# Design review: a minibinder against lactoylglutathione lyase

The starting design is a 63-residue minibinder that rests its third strand, second helix and C-terminal end against lactoylglutathione lyase.

Target sequence: MLSDASVTTMLPVKDMDRARAFYEGCLGLRPSGFRPDGKFIYMVGGSTLALFPKPEGTKADHTAISFRVENIAASIEEMKRAGVKFEDYDFPGLKTVNHVCVLGAEKAAWFKDTEGNYLCLHEDLPEG

Starting design: GELIVKVTIREDSVTFRLEYEGKVLTATYPFSSPEDRERVVKLIDKARDNPEALANIAARLMI

The two are predicted to dock like this:
Amino acid sequence: MLSDASVTTMLPVKDMDRARAFYEGCLGLRPSGFRPDGKFIYMVGGSTLALFPKPEGTKADHTAISFRVENIAASIEEMKRAGVKFEDYDFPGLKTVNHVCVLGAEKAAWFKDTEGNYLCLHEDLPEG
Amino acid sequence: GELIVKVTIREDSVTFRLEYEGKVLTATYPFSSPEDRERVVKLIDKARDNPEALANIAARLMI
């Protein structure tokens, strides 16, 4: 059973230098360094995120990582100042206002890294 | 309405395709377990006559 195991999230990147500039400069992640195999490591909260080189990039079209934040509006403002462009949606049932979609027990905001990976911020709300 | 939501359920994932006023969004959610699949399929079944409810499910699964 793996309930006590540590988990590493693996993300493909086409251009390591560009990806690091995004994760360090735009998202403010603290670098831990390269592994011998060329992966680049961040410690994020209590978890590990590893970027690995993949010339083709990702073919995934789902959210790869969702960051839990305490104040999504504040996080969005800080990230926009750092250059992050948030996805906006205007479908009935999926609509963002100031980049935020309110979905019952959560607020969510979506963006992509420079490598085509889909990312999300979420804030938990008290369920009414 | 003009909102069209196509839902394709597979053994290990579900894909939503939303079309509205010339815009298209495709979202895929990989099931984490057979129990997760059963849960998601029940949500979809409850919403299947309501495109807005289906879009809301897709949004929640994108988090």

Much of the interface surrounds a target loop running from Tyr89 to Leu94. Binder Leu18, Tyr20, Lys23 and Leu25 gather around its Phe91, and binder Leu3 meets its Pro92. The second helix follows the same loop with Glu52, Ala55, Asn56 and Ala59. At the end of the binder, Met62 lies against target Tyr89 and Trp110, while Ile63 reaches the target's strands.

All structures and binding outcomes here are computational predictions, not laboratory measurements. Each design makes its replacements in the running best binder, which at first is the starting design.

## 1. Glu52→Asp + Arg60→Thr

Against the running best, the Glu52→Asp + Arg60→Thr variant loses heavily on predicted affinity. Binder Glu52 originally lies against target Pro92 and Gly93, and binder Arg60 against target Leu103. Both new side chains are shorter and less suited to a helix, which may cost reach and stability. The variant has no reliable modelled placement in which to check this.

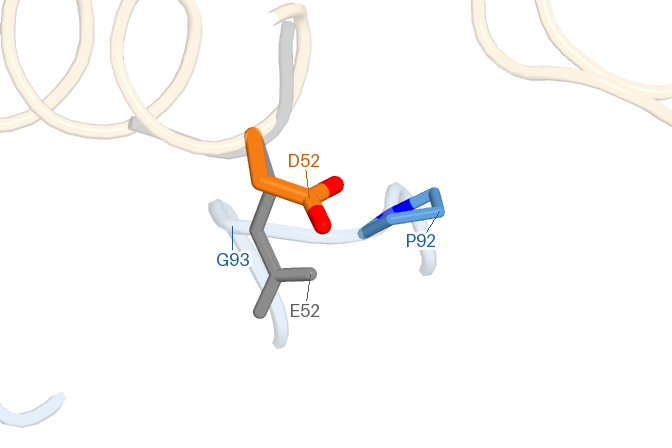
Glu52→Asp beside target Pro92 and Gly93, with the old side chain gray, the new one orange and target residues blue. In every panel, a dashed line is a polar contact in that particular model; the text goes by what most predictions agree on, which may be fewer bonds.

## 2. Lys23→Asn + Met62→Phe

The prediction for Lys23→Asn + Met62→Phe is strongly affinity-reducing. In the running best, binder Lys23 leans on target Phe91, and binder Met62 fits against target Tyr89 and Trp110. Asparagine lacks lysine's long hydrocarbon stem, and a rigid phenyl ring may not fit where methionine bends. With no dependable structure of the complex, either could be responsible.

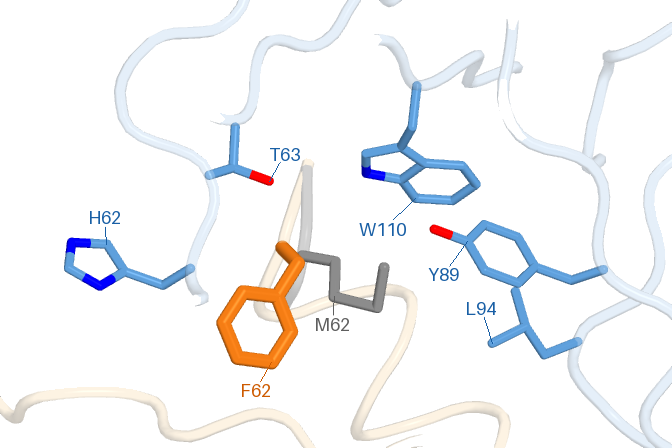
Met62→Phe with target His62, Thr63, Tyr89, Leu94 and Trp110.

## 3. Leu25→Lys + Asn56→Gln

Here Leu25→Lys + Asn56→Gln sharply lowers predicted binding. Binder Leu25 normally covers target Tyr89 and Phe91, while binder Asn56 hydrogen-bonds to the backbone of target Gly93. How the variant docks is uncertain. Lysine may bring a poorly solvated charge into the aromatic patch, and the longer glutamine may misplace the amide.

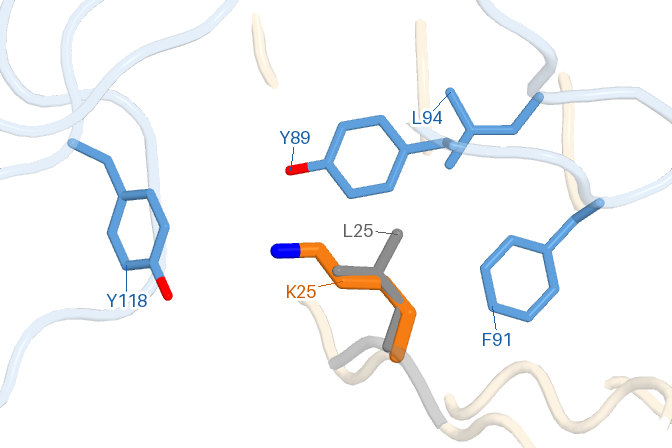
Leu25→Lys among target Tyr89, Phe91, Leu94 and Tyr118.

## 4. Glu52→Thr + Ala59→Trp

Glu52→Thr + Ala59→Trp makes computed binding much weaker. The methyl group of binder Ala59 sits against target Leu94 and Leu103, where an indole plausibly has too little room. Threonine may also fall short of target Pro92 and Gly93, which the glutamate reaches. No convincing bound arrangement emerges to separate these effects.

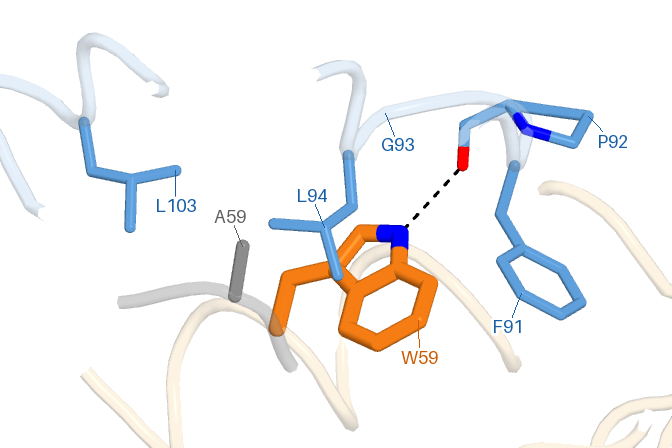
Ala59→Trp beside the target's Phe91 to Leu94 stretch and Leu103.

## 5. Leu25→Met + Asn56→His

Against the running best, the Leu25→Met + Asn56→His variant roughly ties on predicted affinity. Binder Met25 keeps the contacts with target Tyr89 and Phe91 and adds Leu94, as a flexible hydrophobic chain can. Binder His56 gives up the hydrogen bond to target Gly93 and rests on target Leu103. Gains and losses may cancel, or each may be small. The starting design remains the running best.

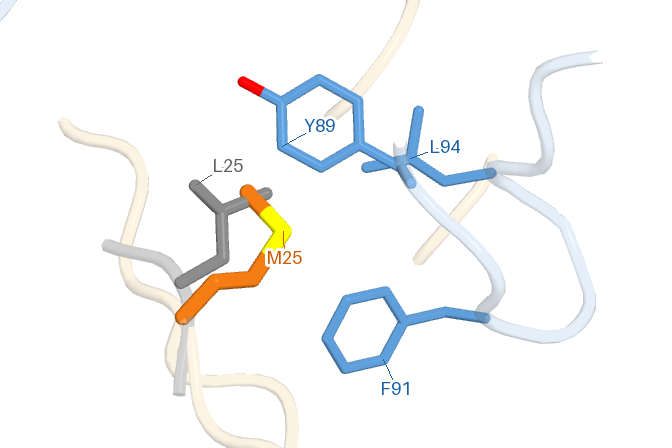
Leu25→Met with target Tyr89, Phe91 and Leu94.

## 6. Leu18→Met + Met62→Gln

Leu18→Met + Met62→Gln is modelled as severely affinity-reducing. Before the change, binder Leu18 touches target Phe91, and binder Met62 touches target Tyr89 and Trp110. Glutamine is about as long as methionine but offers those rings a polar amide, probably a poorer partner. The variant cannot be placed with confidence, and the replacement at position 18 may contribute too.

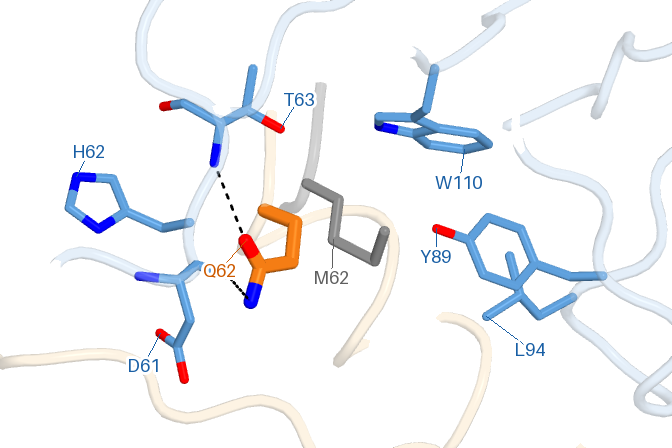
Met62→Gln near target Asp61, His62, Thr63, Tyr89, Leu94 and Trp110.

## 7. Glu52→His + Ala59→Phe

Here Glu52→His + Ala59→Phe greatly lowers expected binding. The new contacts are unresolved, but the pairing resembles design 4. A large ring replaces the alanine facing target Leu94 and Leu103, and the glutamate beside target Pro92 and Gly93 disappears. Crowding at binder position 59 is a reasonable inference, though neither design isolates it.

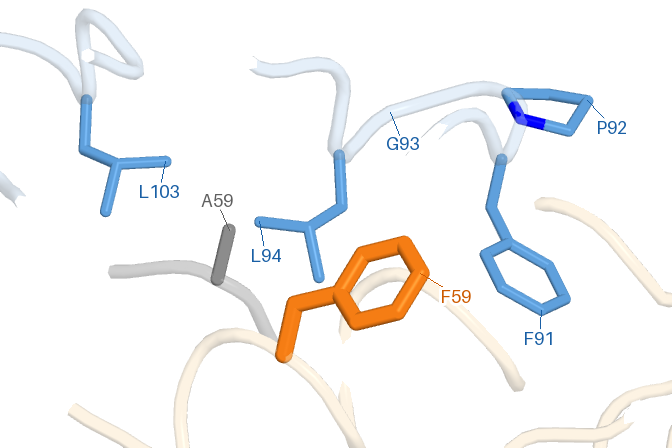
Ala59→Phe with target Phe91, Pro92, Gly93, Leu94 and Leu103.

## 8. Glu52→Lys + Met62→Leu

Glu52→Lys + Met62→Leu makes predicted binding far weaker. Besides its side-chain packing, binder Met62 uses its backbone to hydrogen-bond with target Thr63 and Trp110. Leucine is also hydrophobic, but its branching could disturb that fit. The charge reversal beside target Pro92 is another possible cause, and there is no trustworthy geometry to decide between them.

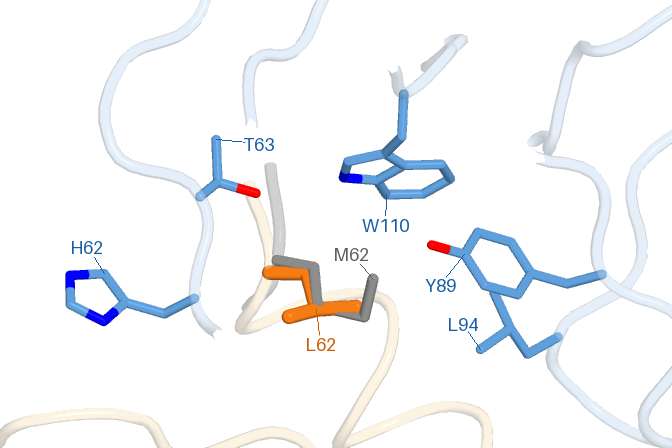
Met62→Leu beside target His62, Thr63, Tyr89, Leu94 and Trp110.

## 9. Leu25→Val + Glu52→Arg

Against the running best, the Leu25→Val + Glu52→Arg variant loses on computed affinity. Binder Val25 still meets target Tyr89 and Phe91. Binder Arg52 keeps the contact with target Pro92 but not Gly93, and the unchanged binder Lys23 comes away from target Phe91. The hold on this loop appears looser, though the loss cannot be assigned to either replacement alone.

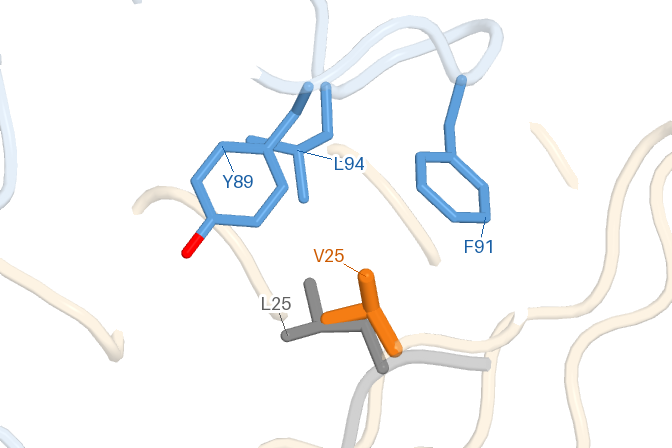
Leu25→Val next to target Tyr89, Phe91 and Leu94.

## 10. Leu18→Gln + Asn56→Ile

The computed verdict on Leu18→Gln + Asn56→Ile is strongly affinity-reducing. Glutamine puts a polar group where binder Leu18 meets the ring of target Phe91. Isoleucine has no side-chain group to take over the hydrogen bond from binder Asn56 to target Gly93. Both are plausible costs, inferred from the old contacts because the variant finds no clear binding mode.

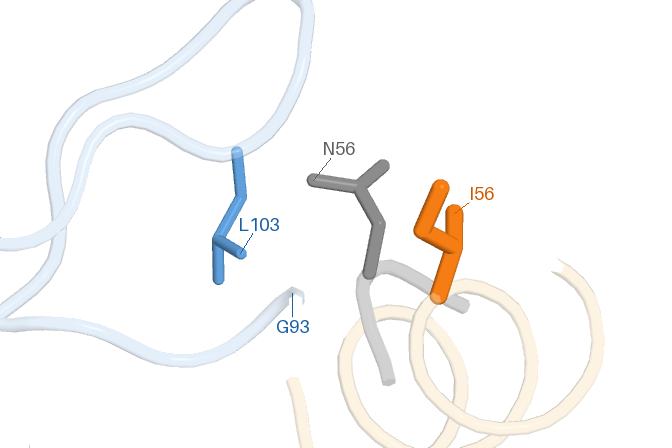
Asn56→Ile with target Gly93 and Leu103.

## 11. Leu25→Tyr + Arg60→Met

Here Leu25→Tyr + Arg60→Met lowers modelled binding by a wide margin. Tyrosine may be too bulky for the space binder Leu25 fills beside target Tyr89 and Phe91. Methionine could in principle cover target Leu103 as binder Arg60 does, but it removes a charge from the helix. The variant's position is too uncertain to test either idea.

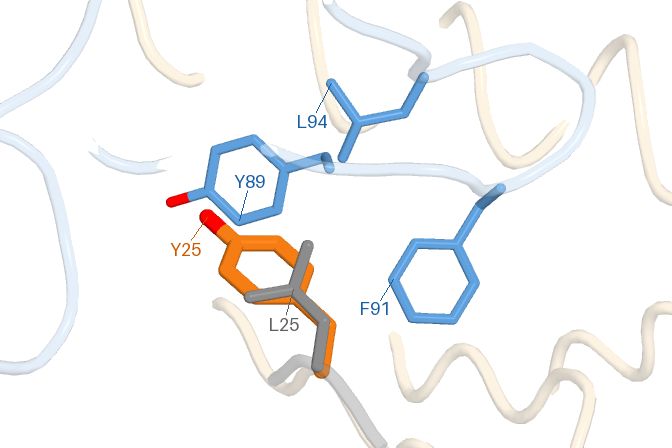
Leu25→Tyr alongside target Tyr89, Phe91 and Leu94.

## 12. Ala27→Arg + Ile63→Val

Ala27→Arg + Ile63→Val makes predicted binding stronger. Binder Ala27 has no lasting contact with the target, whereas Arg27 hydrogen-bonds to target Tyr89 and lies against Tyr118. Arginine's length and polar tip seem well suited to spanning this gap.

The smaller binder Val63 keeps its backbone hydrogen bond to target Ser66 and its contacts with Glu106, Cys120 and His122, but lets go of Leu103 and Ala108. Elsewhere, binder Thr28 gains a backbone hydrogen bond to target Asp61, binder Asn56 settles against target Gly93, and binder Met62 reaches target Leu94. The gain belongs to the pair, and both replacements enter the running best.

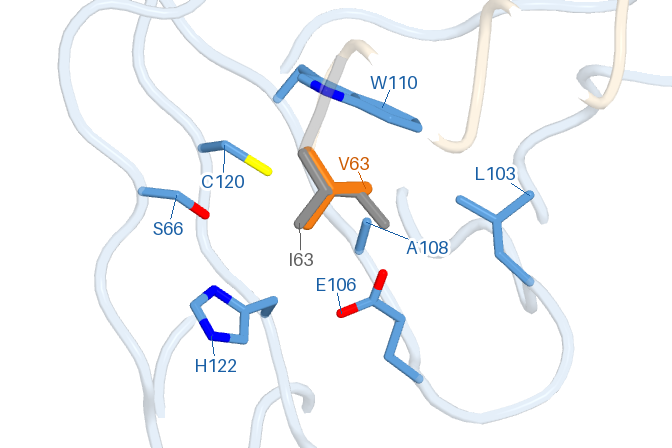
Ile63→Val among target Ser66, Leu103, Glu106, Ala108, Trp110, Cys120 and His122.

## 13. Leu3→Phe + Ala59→Val

Against the running best, the Leu3→Phe + Ala59→Val variant loses badly on predicted affinity. Both new residues add contacts: binder Phe3 reaches target Phe91 as well as Pro92, and binder Val59 reaches target Trp110 as well as Leu94 and Leu103. However, binder Asn56 loses its hydrogen bond and packing with target Gly93, and binder Val63 leaves target Cys120. The added bulk may prop the helix away from its seat.

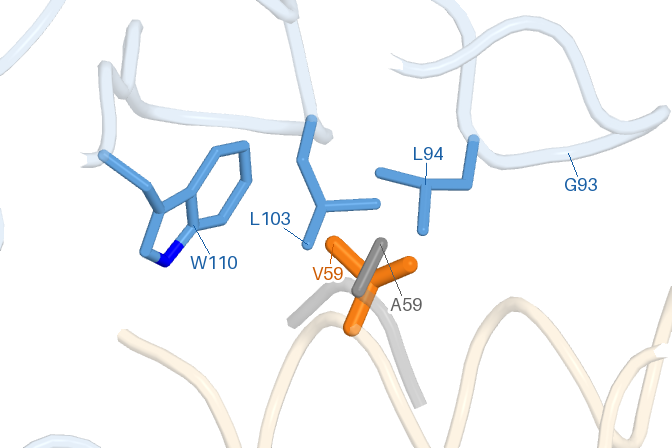
Ala59→Val with target Gly93, Leu94, Leu103 and Trp110.

## 14. Leu18→Met + Ala59→Val

Leu18→Met + Ala59→Val is predicted to be sharply affinity-reducing. The original residues face target Phe91 (binder Leu18) and target Leu94 and Leu103 (binder Ala59), and the variant gives no well-defined complex. Valine at position 59 now accompanies a large loss with two different partners, suggesting that even modest growth there is costly. Methionine at position 18 also appears in design 6, so it is not cleared.

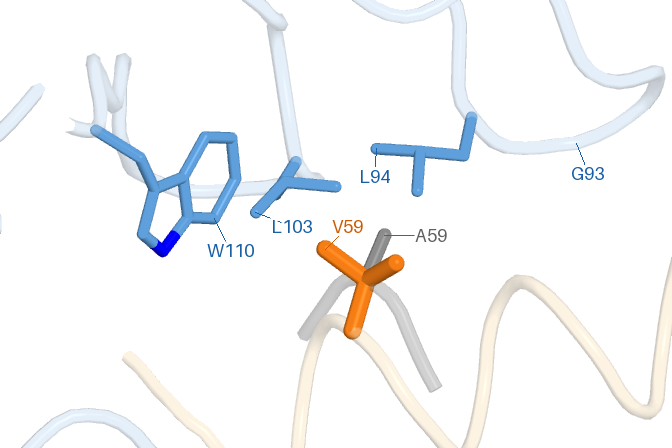
Ala59→Val near target Gly93, Leu94, Leu103 and Trp110.

## 15. Asn56→His + Ala58→Leu

Here Asn56→His + Ala58→Leu raises predicted binding. As in design 5, binder His56 trades target Gly93 for Leu103. Binder Ala58 makes no consistent contact, and Leu58 only grazes target Leu94. Binder Arg27 gains packing against target Asp61, while binder Thr28 loses a hydrogen bond to it. Binder Met62 also parts from target Leu94, and binder Val63 from target Glu106.

These contacts do not readily explain the improvement. Both replacements are carried into the running best.

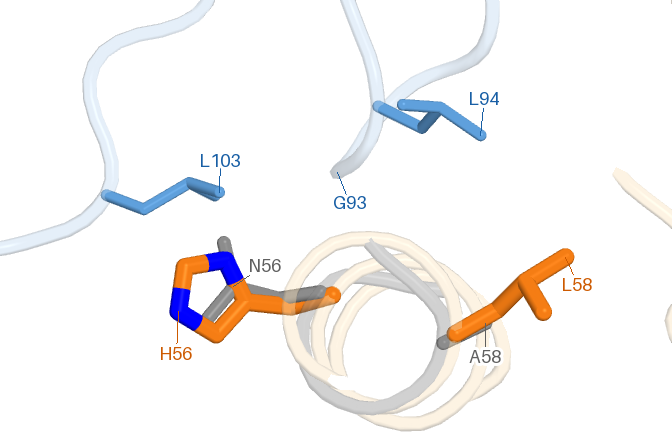
Asn56→His + Ala58→Leu with target Gly93, Leu94 and Leu103.

## 16. Arg48→Lys + His56→Asn

Arg48→Lys + His56→Asn leaves computed binding about the same. Binder position 48, on the first helix, makes no stable target contact with either side chain. Restoring binder Asn56 recovers the hydrogen bond and packing at target Gly93 in place of the contact with Leu103.

Together with design 5, this suggests that asparagine and histidine are nearly interchangeable here. It also points to binder Leu58 as the likelier source of the previous gain, provided the change at position 48 is neutral. The running best keeps Arg48 and His56.

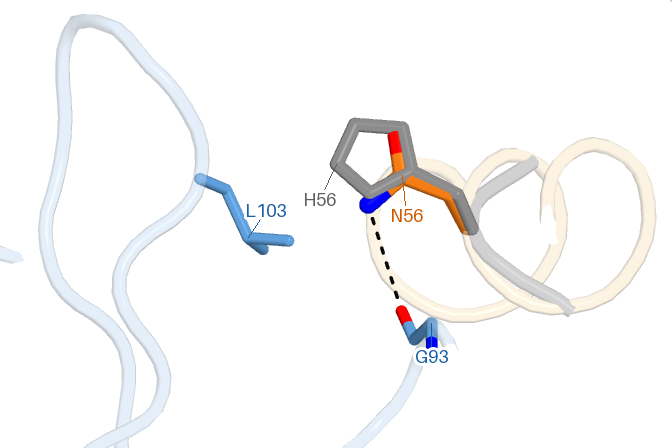
His56→Asn beside target Gly93 and Leu103.

## 17. His56→Tyr + Val63→Leu

Against the running best, the His56→Tyr + Val63→Leu variant falls far behind on modelled affinity. Binder Tyr56 still touches target Leu103. Binder Leu63, however, holds none of valine's contacts with target Ser66, Cys120 and His122. Binder Met62 loses its packing with target Tyr89 and its backbone hydrogen bond to Trp110, and binder Ala59 leaves target Leu94.

Valine and isoleucine both branch next to the backbone, while leucine branches one carbon farther out. That difference may unseat the C-terminal end, although the tyrosine could share the blame.

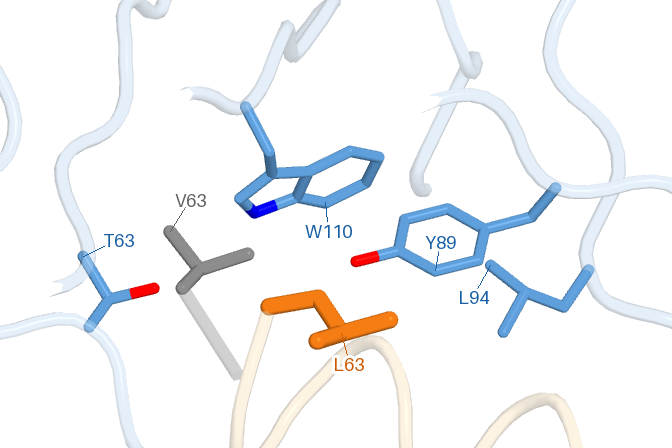
Val63→Leu, with the old binder overlaid on the new pose, and target Thr63, Tyr89, Leu94 and Trp110.

## 18. Leu58→Val + Ala59→Leu

The prediction for Leu58→Val + Ala59→Leu is heavily affinity-reducing. In the running best, binder Leu58 brushes target Leu94, and binder Ala59 fits against target Leu94 and Leu103. The variant has no credible docked structure. Leucine at position 59 probably crowds the interface, and valine at position 58 may weaken the helix. Neither replacement is kept.

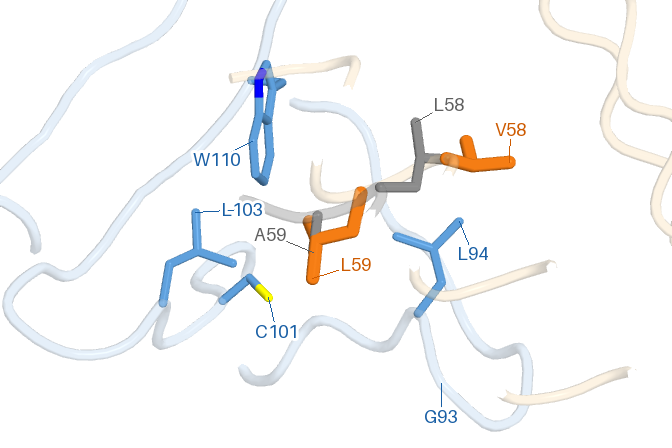
Leu58→Val + Ala59→Leu with target Gly93, Leu94, Cys101, Leu103 and Trp110.

## The resulting design

The best design overall is design 15, which differs from the start by Ala27→Arg + Asn56→His + Ala58→Leu + Ile63→Val. Its predicted binding is far stronger than that of the starting design, and its interface is modelled with confidence.

Final sequence: GELIVKVTIREDSVTFRLEYEGKVLTRTYPFSSPEDRERVVKLIDKARDNPEALAHILARLMV

In this complex, binder Arg27 hydrogen-bonds to target Tyr89 and to the backbone of target Asp61. Binder Lys23 forms a salt bridge with target Asp90 while still resting on Phe91.

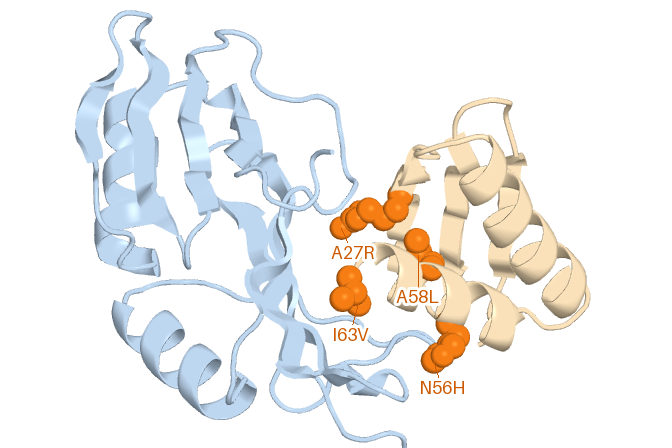
The whole final complex, with the target pale blue, the binder pale orange and side chains that differ from the start as orange spheres.

## What this target wants from a binder

The predictions favor a largely hydrophobic cradle for target Tyr89, Phe91 and Pro92, formed by binder Leu3, Leu18, Tyr20, Leu25 and the stem of Lys23. Methionine appears tolerable at position 25, whereas designs with lysine, valine or tyrosine there lose ground. On the same strand, the favored design has a long hydrogen-bond donor, Arg27, reaching target Asp61, Tyr89 and Tyr118. Binder Thr28 and Pro30 extend the interface along target Asp61 and His62.

On the binder's second helix, the predictions favor alanine at position 59, since every larger residue tried comes with a large loss. Position 56 accepts asparagine for hydrogen bonding or histidine for packing, and leucine at 58 is favored despite little direct contact. Glu52 is best retained, as every design replacing it fares worse.

At the binder's C-terminal end, the predictions favor a flexible methionine at 62 against target Tyr89 and Trp110. Position 63 suits a β-branched residue, valine in the best design, against target Cys120 and His122. The backbone hydrogen bonds from these positions to target Thr63, Ser66 and Trp110 are worth preserving.

The main changes to avoid in the binder are bulk at 59, substitutes for Met62, leucine at 63, and polar or charged residues at 18 and 25. Because every replacement is tested with a partner, these preferences are inferences from patterns across the designs.